Designing a nanobody against a Rhodobacterales lipocalin-domain protein

The surface this nanobody covers is made of a helix near the target's C-terminus, nearby strand residues and a loop near the N-terminus. The target is a lipocalin/cytosolic fatty-acid binding domain-containing protein from Rhodobacterales. All structures and binding effects here come from prediction, not from laboratory tests.

Target sequence: MLKRALLILPLLAACAAPPGPSLRDAAAPISSNAAFDAGRFADVWHVVATYGSEARCGPLAETWVVTGPRRYQVTGTGCGPNGARAFATEARVTGPGRIARTGLAGPEEFWVLWVDADYRIAVIGTPSGRFARVLSRSPGARGDLMQAARDVLRFNGYDPAGLIPI

Starting nanobody: QVQLQESGGGLVQAGGSLRLSCAASAALSSFSLVGWYRQAPGKERAAAAAAISDGSTLAADSVKGRFTISRDNAKNTVYLQMNSLKPEDTAVYYCAAGRPGSSPMEYWGQGTQVTVSS

Structure prediction before any mutation:
């Protein structure tokens, strides 16, 4: 291997996953909700808390309409580069509590980490740690449900201190 | 002030089982989450399993199907049943609890050692 190979091959071994801008500890385990019910997850969700620059967009909401087995049409307001914008996307269930969709910032592995027994509040995360959101059926959430949501986030490797109510 | 006390750790052969207990000095219903964290040698503390106040449970993928969390509200005790143990499960296991509010996990036990020999 020539000088060019020395620059590449050691770097491939030394290119062990550079830390991306992640909101979670990549070494921590993360799990989606194995008992997830796609039908019960449908209808209106408000984003009542989020991490990072997404919080700058203020209140966000989206409506999930079942369009087929393991599929939804999602419409609502998302956070784009210039602020809150209307969006629409297909969302596909790829496993228990695991949903693939395309947000305004590109593809999302939308994992439902937890949802309460009555499907009133949900915690959303992703293995890459690029985002996390707390969803509620109403524009606000009770303090006890918000604390439970923070505990779920910490369980899945997020720092709950970074969660911003909106 | 709330105290959490773990017990049930020890040495076990791979494939074996252990049951950890966590006795709380306050009612379990006062917590939004009670759970188990573990710290393997040279690793950061990581979540293993937890019980949410609404009756749901959380588990890390590495322990799903092998570890079961449960609670006995009359005894203010949370249990971790660990089955099909692997050497990779060797760690100090900590009980932790969080009350409703703005704080992260507020209360921690001293930890109990689990060692799984091959």
């Amino acid at each position: 291997m020539l000088k060019r190979a020395l620059l590449i091959l050691p770097l491939l071994a030394a290119c062990a996953a550079p830390p991306g801008p992640s909101l979670r500890d990549a070494a921590a385990p993360i799990s989606s909700n194995a008992a997830f019910d796609a039908g019960r997850f449908a209808d209106v969700w408000h984003v009542v808390a989020t991490y990072g620059s997404e919080a700058r967009c203020g209140p966000l909401a989206e409506t999930w309409v079942v369009t087929g087995p393991r599929r939804y049409q999602v419409t609502g307001t998302g956070c784009g580069p210039n602020g809150a914008r209307a969006f629409a996307t297909e969302a596909r269930v790829t496993g228990p509590g695991r949903i693939a969709r395309t947000g305004l910032a590109g593809p999302e592995e939308f994992w439902v980490l937890w949802v309460d027994a009555d499907y009133r509040i949900a915690v959303i995360g992703t293995p890459s740690g690029r985002f996390a959101r707390v969803l509620s059926r109403s524009p606000g959430a009770r303090g006890d449900l918000m604390q439970a949501a923070r505990d779920v986030l910490r369980f899945n490797g997020y720092d709950p201190a970074g969660l911003i109510p909106i | 002030q709330v105290q959490l006390q773990e017990s049930g750790g020890g040495l076990v052969q791979a494939g074996g089982s252990l049951r950890l207990s966590c006795a709380a000095s306050a009612a379990l219903s006062s917590f939004s989450l009670v759970g188990w964290y573990r710290q393997a040698p040279g690793k950061e503390r990581a979540a293993a399993a937890a019980a949410i106040s609404d009756g749901s449970t959380l588990a890390a993928d590495s322990v799903k199907g092998r570890f079961t969390i449960s609670r006995d509200n009359a005894k203010n005790t949370v249990y971790l049943q660990m089955n099909s143990l692997k050497p990779e499960d060797t760690a100090v296991y900590y009980c932790a609890a969080g009350r409703p509010g703005s704080s992260p996990m507020e209360y921690w036990g001293q930890g109990t050692q689990v060692t799984v020999s091959s």

Numbering runs sequentially along each chain and follows no antibody scheme. At the start, the binder's CDR2 covers target W114, V152 and F155, CDR1 meets target D151, and CDR3 lies by target Q147 and R154. Each trial makes one or more swaps in the baseline, the best design so far.

Trial 1. Binding-wise, the G98->A variant is predicted to be greatly improved. In CDR3, glycine makes no steady target contact, and alanine only grazes target R154. So little contact hardly explains the gain, though alanine may help by restricting the loop's flexibility. The swap joins the baseline.

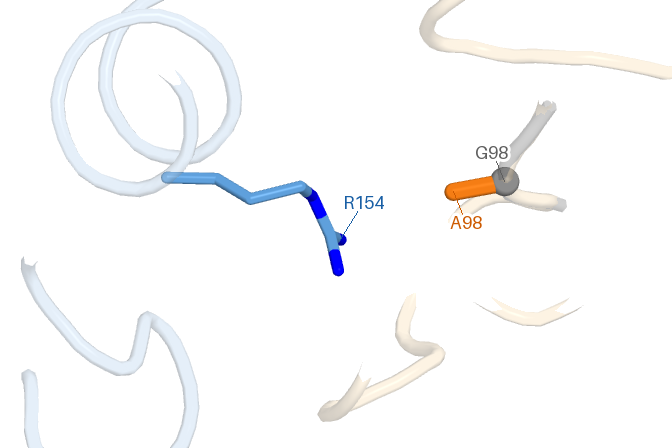
G98->A near target R154, with the old binder laid onto the new pose, the old side chain gray, the new one orange and target residues blue. Here and below, any dashes link polar atoms that lie close in one sampled model; the text counts only contacts that most of the models share.

Trial 2. According to the prediction, I52->L makes the binder better at holding the target. In the baseline, this CDR2 isoleucine rests against target A148 and D151. Leucine keeps D151 and exchanges A148 for W114. Branching one carbon farther out may suit the broad tryptophan ring better. The swap is kept.

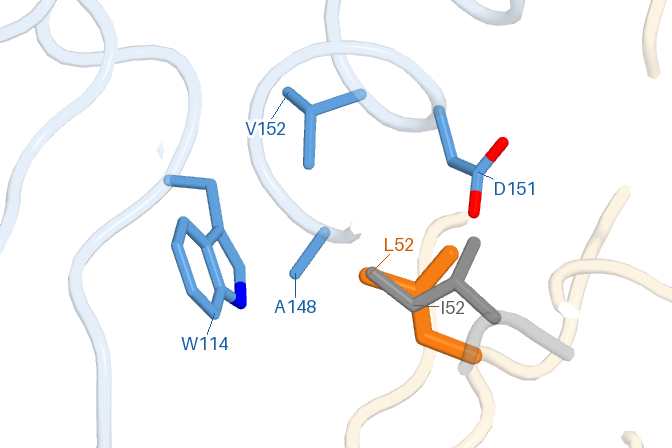
I52->L with target W114, A148, D151 and V152.

Trial 3. The way I read the prediction, L52->F/S103->Q is a large loss for binding. The baseline has L52 against target W114 and D151, and a backbone hydrogen bond from S103 in CDR3 to target R154. The variant cannot be placed on the target with confidence. Phenylalanine may be too bulky, but either swap could be responsible.

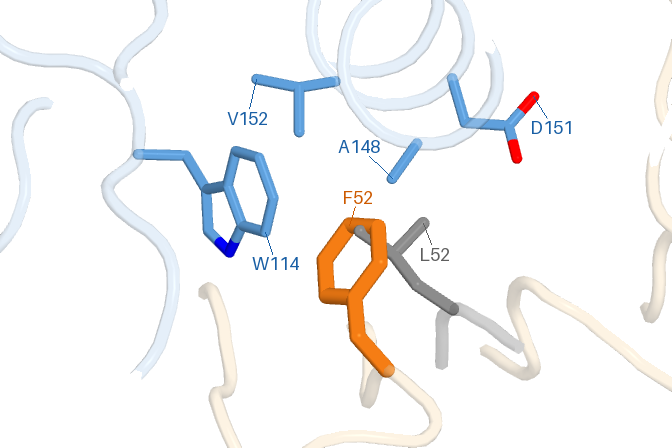
L52->F with target W114, A148, D151 and V152.

Trial 4. Judged against the baseline, the L58->Y variant's predicted hold on the target is far looser. This CDR2 leucine nestles among target W114, V152 and F155, a hydrophobic patch spanning strand and helix. With tyrosine, no reliable binding arrangement emerges. Its rigid ring and hydroxyl probably fit this patch poorly.

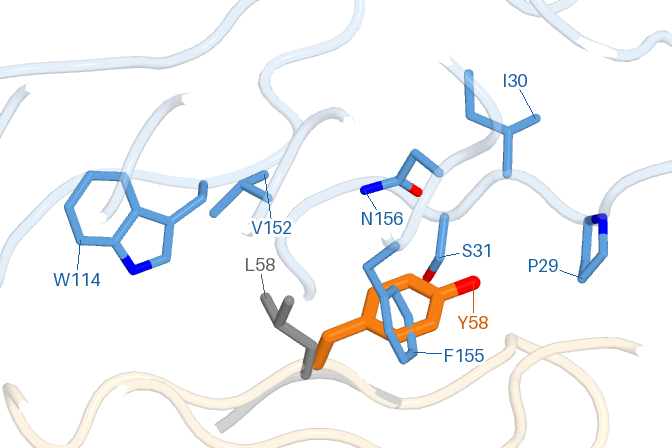
L58->Y laid onto the earlier design's pose, with target residues including W114, V152 and F155.

Trial 5. The expected effect of A50->Y on affinity is strongly detrimental. Alanine in CDR2 sets its methyl group against target F155, whereas the tyrosine variant has no dependable placement. A gap that suits a methyl likely has no room for a ring.

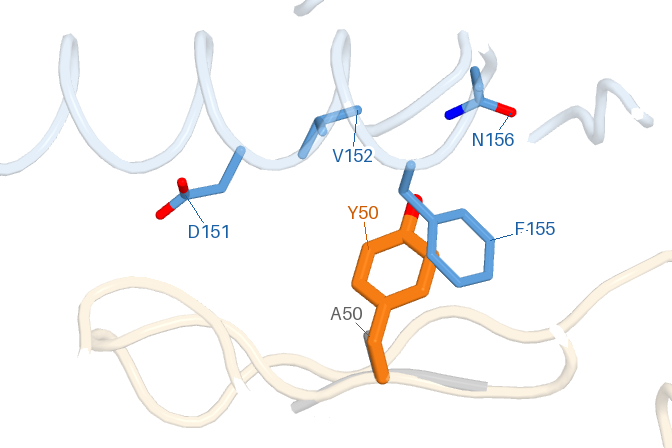
A50->Y laid onto the earlier design's pose, with target D151, V152, F155 and N156.

Trial 6. Introduce L58->N and what you get is a steep decline in predicted binding. Leucine's contacts with target W114, V152 and F155 give way to an uncertain complex. Asparagine is close to leucine in size, which suggests that the trouble is a polar amide in hydrophobic surroundings.

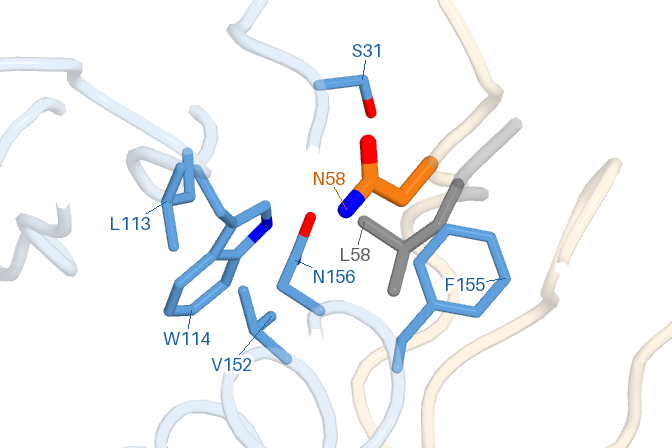
L58->N with target residues including W114, V152 and F155.

Trial 7. In modelled binding, the L52->R variant is severely impaired. Arginine might seem a natural partner for target D151, but no trustworthy complex forms. Leucine lies against both that aspartate and target W114, so the site probably favors compact nonpolar packing over a long, charged side chain.

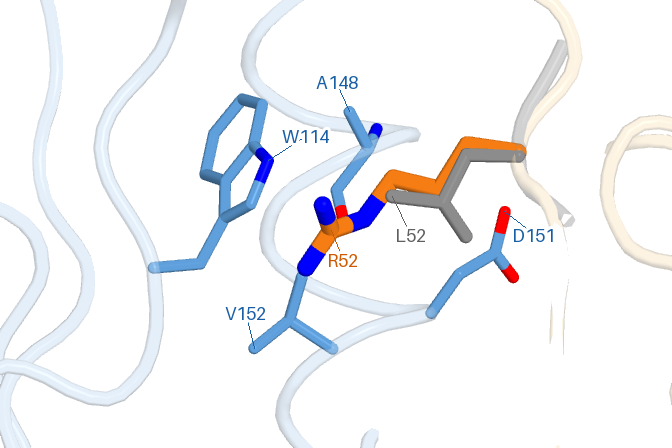
L52->R laid onto the earlier design's pose, with target W114, A148, D151 and V152.

Trial 8. The prediction says L58->M/S103->D makes the binder much worse at holding the target. Methionine retains target V152 and F155 but misses W114. Aspartate keeps the backbone hydrogen bond to target R154 without adding a salt bridge, and binder P100 leaves target Q147. Losing W114 is a plausible cause, though the two swaps cannot be separated.

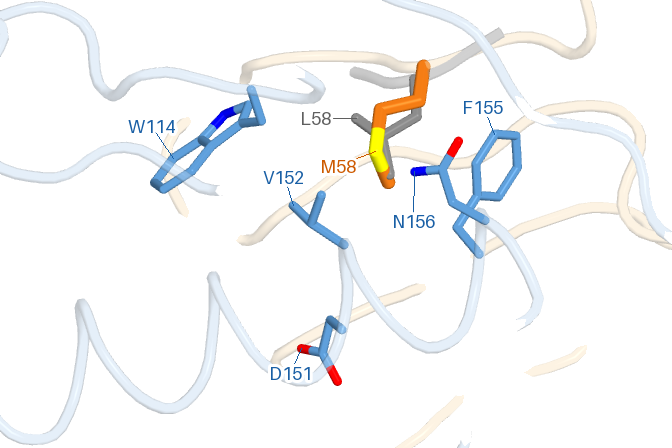
L58->M with target W114, D151, V152, F155 and N156.

Trial 9. As I see the model, P100->L is a major loss for binding. This CDR3 proline leans on target Q147, while leucine only brushes it. Binder S102 gains a backbone hydrogen bond to Q147, which apparently does not compensate. Proline's ring may both supply packing and hold the loop in shape.

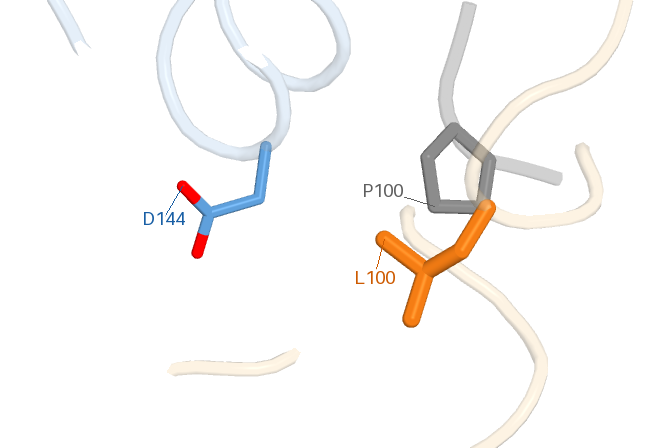
P100->L near target D144, with the old binder laid onto the new pose.

Trial 10. Set against the baseline, the S102->T/S103->G variant's computed hold is firmer. Both CDR3 serines make backbone hydrogen bonds to target R154. T102 instead packs against target R150 and A161 and forms a backbone-to-backbone hydrogen bond with A161. G103 keeps its bond to R154, and binder G101 gains one. Threonine's extra methyl and glycine's flexibility may together seat the loop better, but neither can be credited alone. Both enter the baseline.

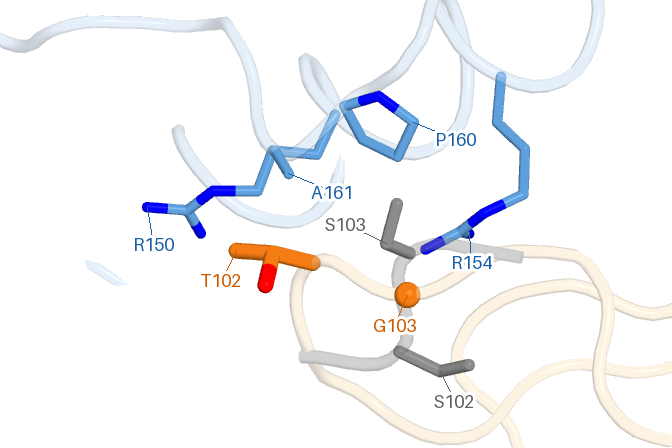
S102->T/S103->G with target R150, R154, P160 and A161, the old binder laid onto the new pose.

Trial 11. Essentially no effect on affinity is expected from A98->S. Serine skims target R154 just as alanine does. Elsewhere, binder K64 gains a hydrogen bond to target S31, and binder T102 stops packing on target A161. Either small side chain seems to serve, consistent with a role in loop shape. The baseline keeps alanine.

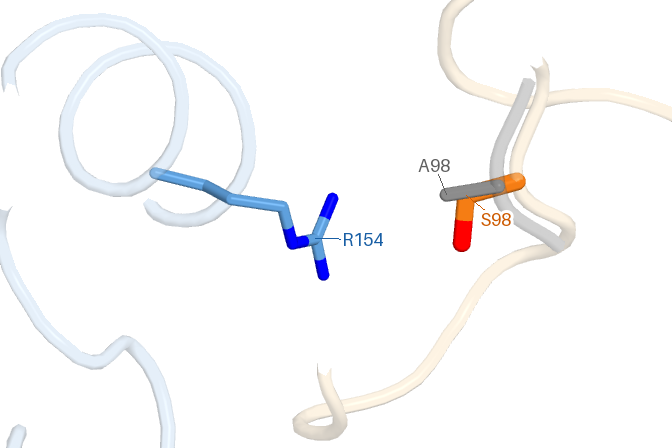
A98->S beside target R154.

Trial 12. Bring in P104->H and the result is a sharp drop in predicted binding. Both residues make only glancing contact with target R154, but the rest of CDR3 changes. Binder G101 loses its bond to R154. Binder T102 gains one there but gives up its packing on target R150 and its backbone bond to target A161. Proline probably braces the loop for these contacts.

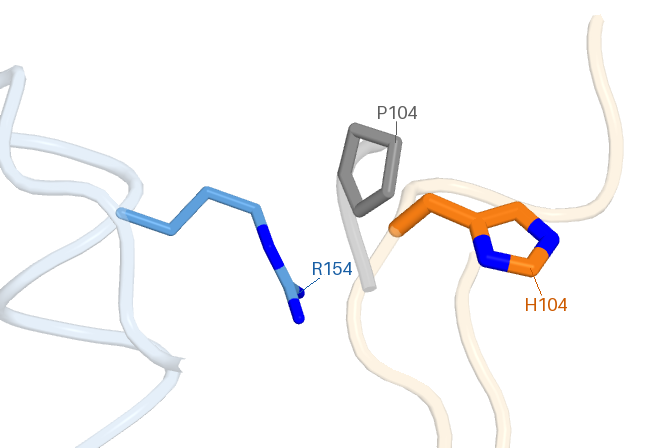
P104->H beside target R154.

Trial 13. For binding, the L58->E variant is predicted to be heavily impaired. Where leucine packs among target W114, V152 and F155, glutamate yields no convincing complex. Burying a carboxylate there would cost it its water without an obvious positive partner in return.

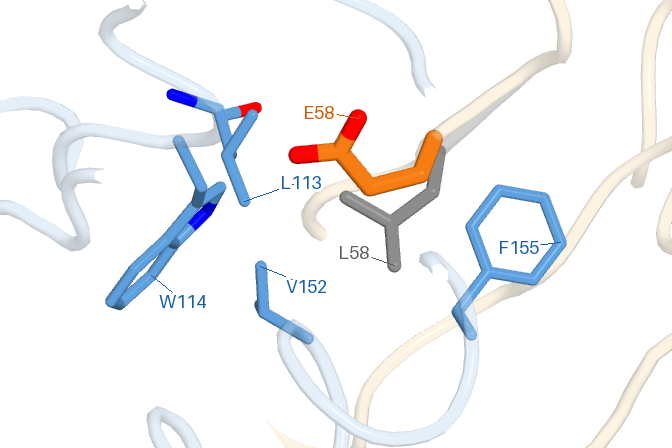
L58->E with target L113, W114, V152 and F155.

Trial 14. By the prediction, P100->Y/G103->S leaves the binder worse at holding the target. Tyrosine trades proline's packing on target Q147 for a backbone hydrogen bond to target R154, and serine preserves glycine's bond to R154. Binder K64 gains a bond to target S31, but binder L52 loses target W114 and binder T102 loses both contacts with target A161. A reshaped CDR3 may shift the whole binder, through either swap or both.

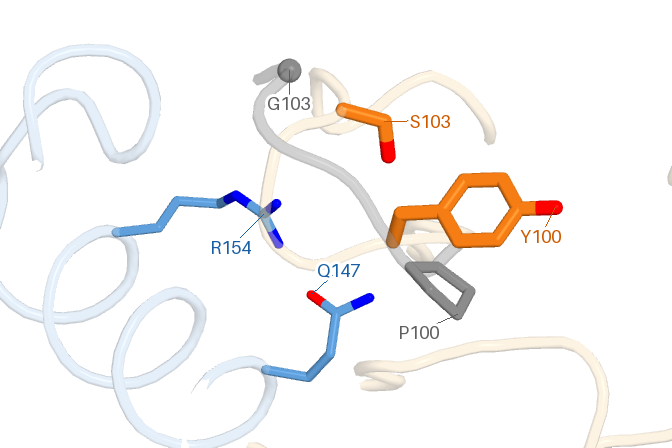
P100->Y/G103->S with target Q147 and R154.

Trial 15. On my reading of the prediction, G101->N/P104->E is a heavy loss for binding. Glycine's backbone bonds to both target Q147 and R154, while asparagine's reaches only Q147. Glutamate, like proline, scarcely meets R154. Binder K64 gains a bond to target S31, but binder P100 leaves Q147, and binder T102 loses target R150 and its backbone bond to target A161. The resemblance to trial 12 suggests that removing the proline contributes, though both swaps may matter.

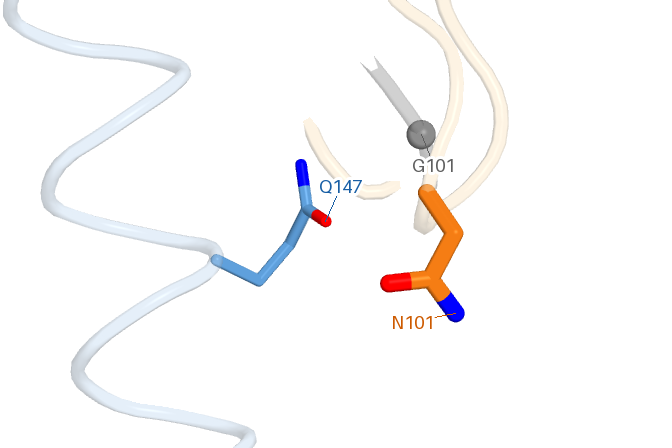
G101->N beside target Q147.

The best design overall is the one from trial 10, carrying G98->A/I52->L/S102->T/S103->G. It is predicted to bind far better than the start, with a confidently modelled interface.

Final nanobody: QVQLQESGGGLVQAGGSLRLSCAASAALSSFSLVGWYRQAPGKERAAAAAALSDGSTLAADSVKGRFTISRDNAKNTVYLQMNSLKPEDTAVYYCAAARPGTGPMEYWGQGTQVTVSS

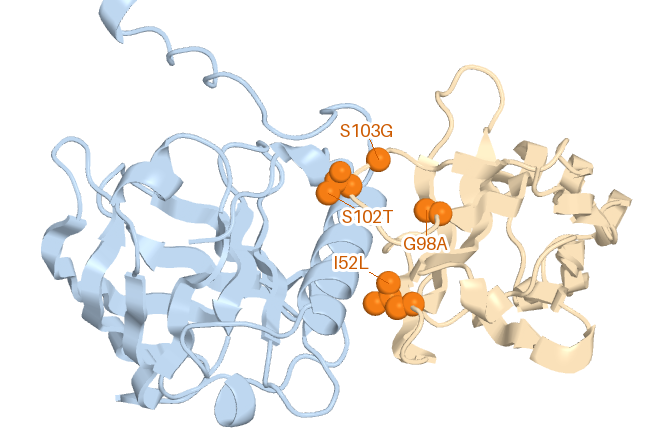
The whole final complex, with the target pale blue, the binder pale orange and side chains that differ from the start as orange spheres.

For the target's hydrophobic patch of W114, V152 and F155, the predictions favor closely fitted nonpolar side chains on the binder: leucine at 58 and 52, and a small alanine at 50. They argue against tyrosine, asparagine or glutamate at 58, arginine at 52 and tyrosine at 50.

Along target Q147, R150, R154 and A161, they favor a CDR3 shaped to offer backbone hydrogen bonds. That means alanine or serine at 98, prolines at 100 and 104, glycine at 101, and T102 paired with G103. Avoid replacing the prolines, and do not assume that a nearby acid will pair with R154.

Binder S32 bonding to target D151, binder S56 bonding to target W114, and binder D61 engaging target S31 and R98 also persist in the modelled interface, although no trial tests them.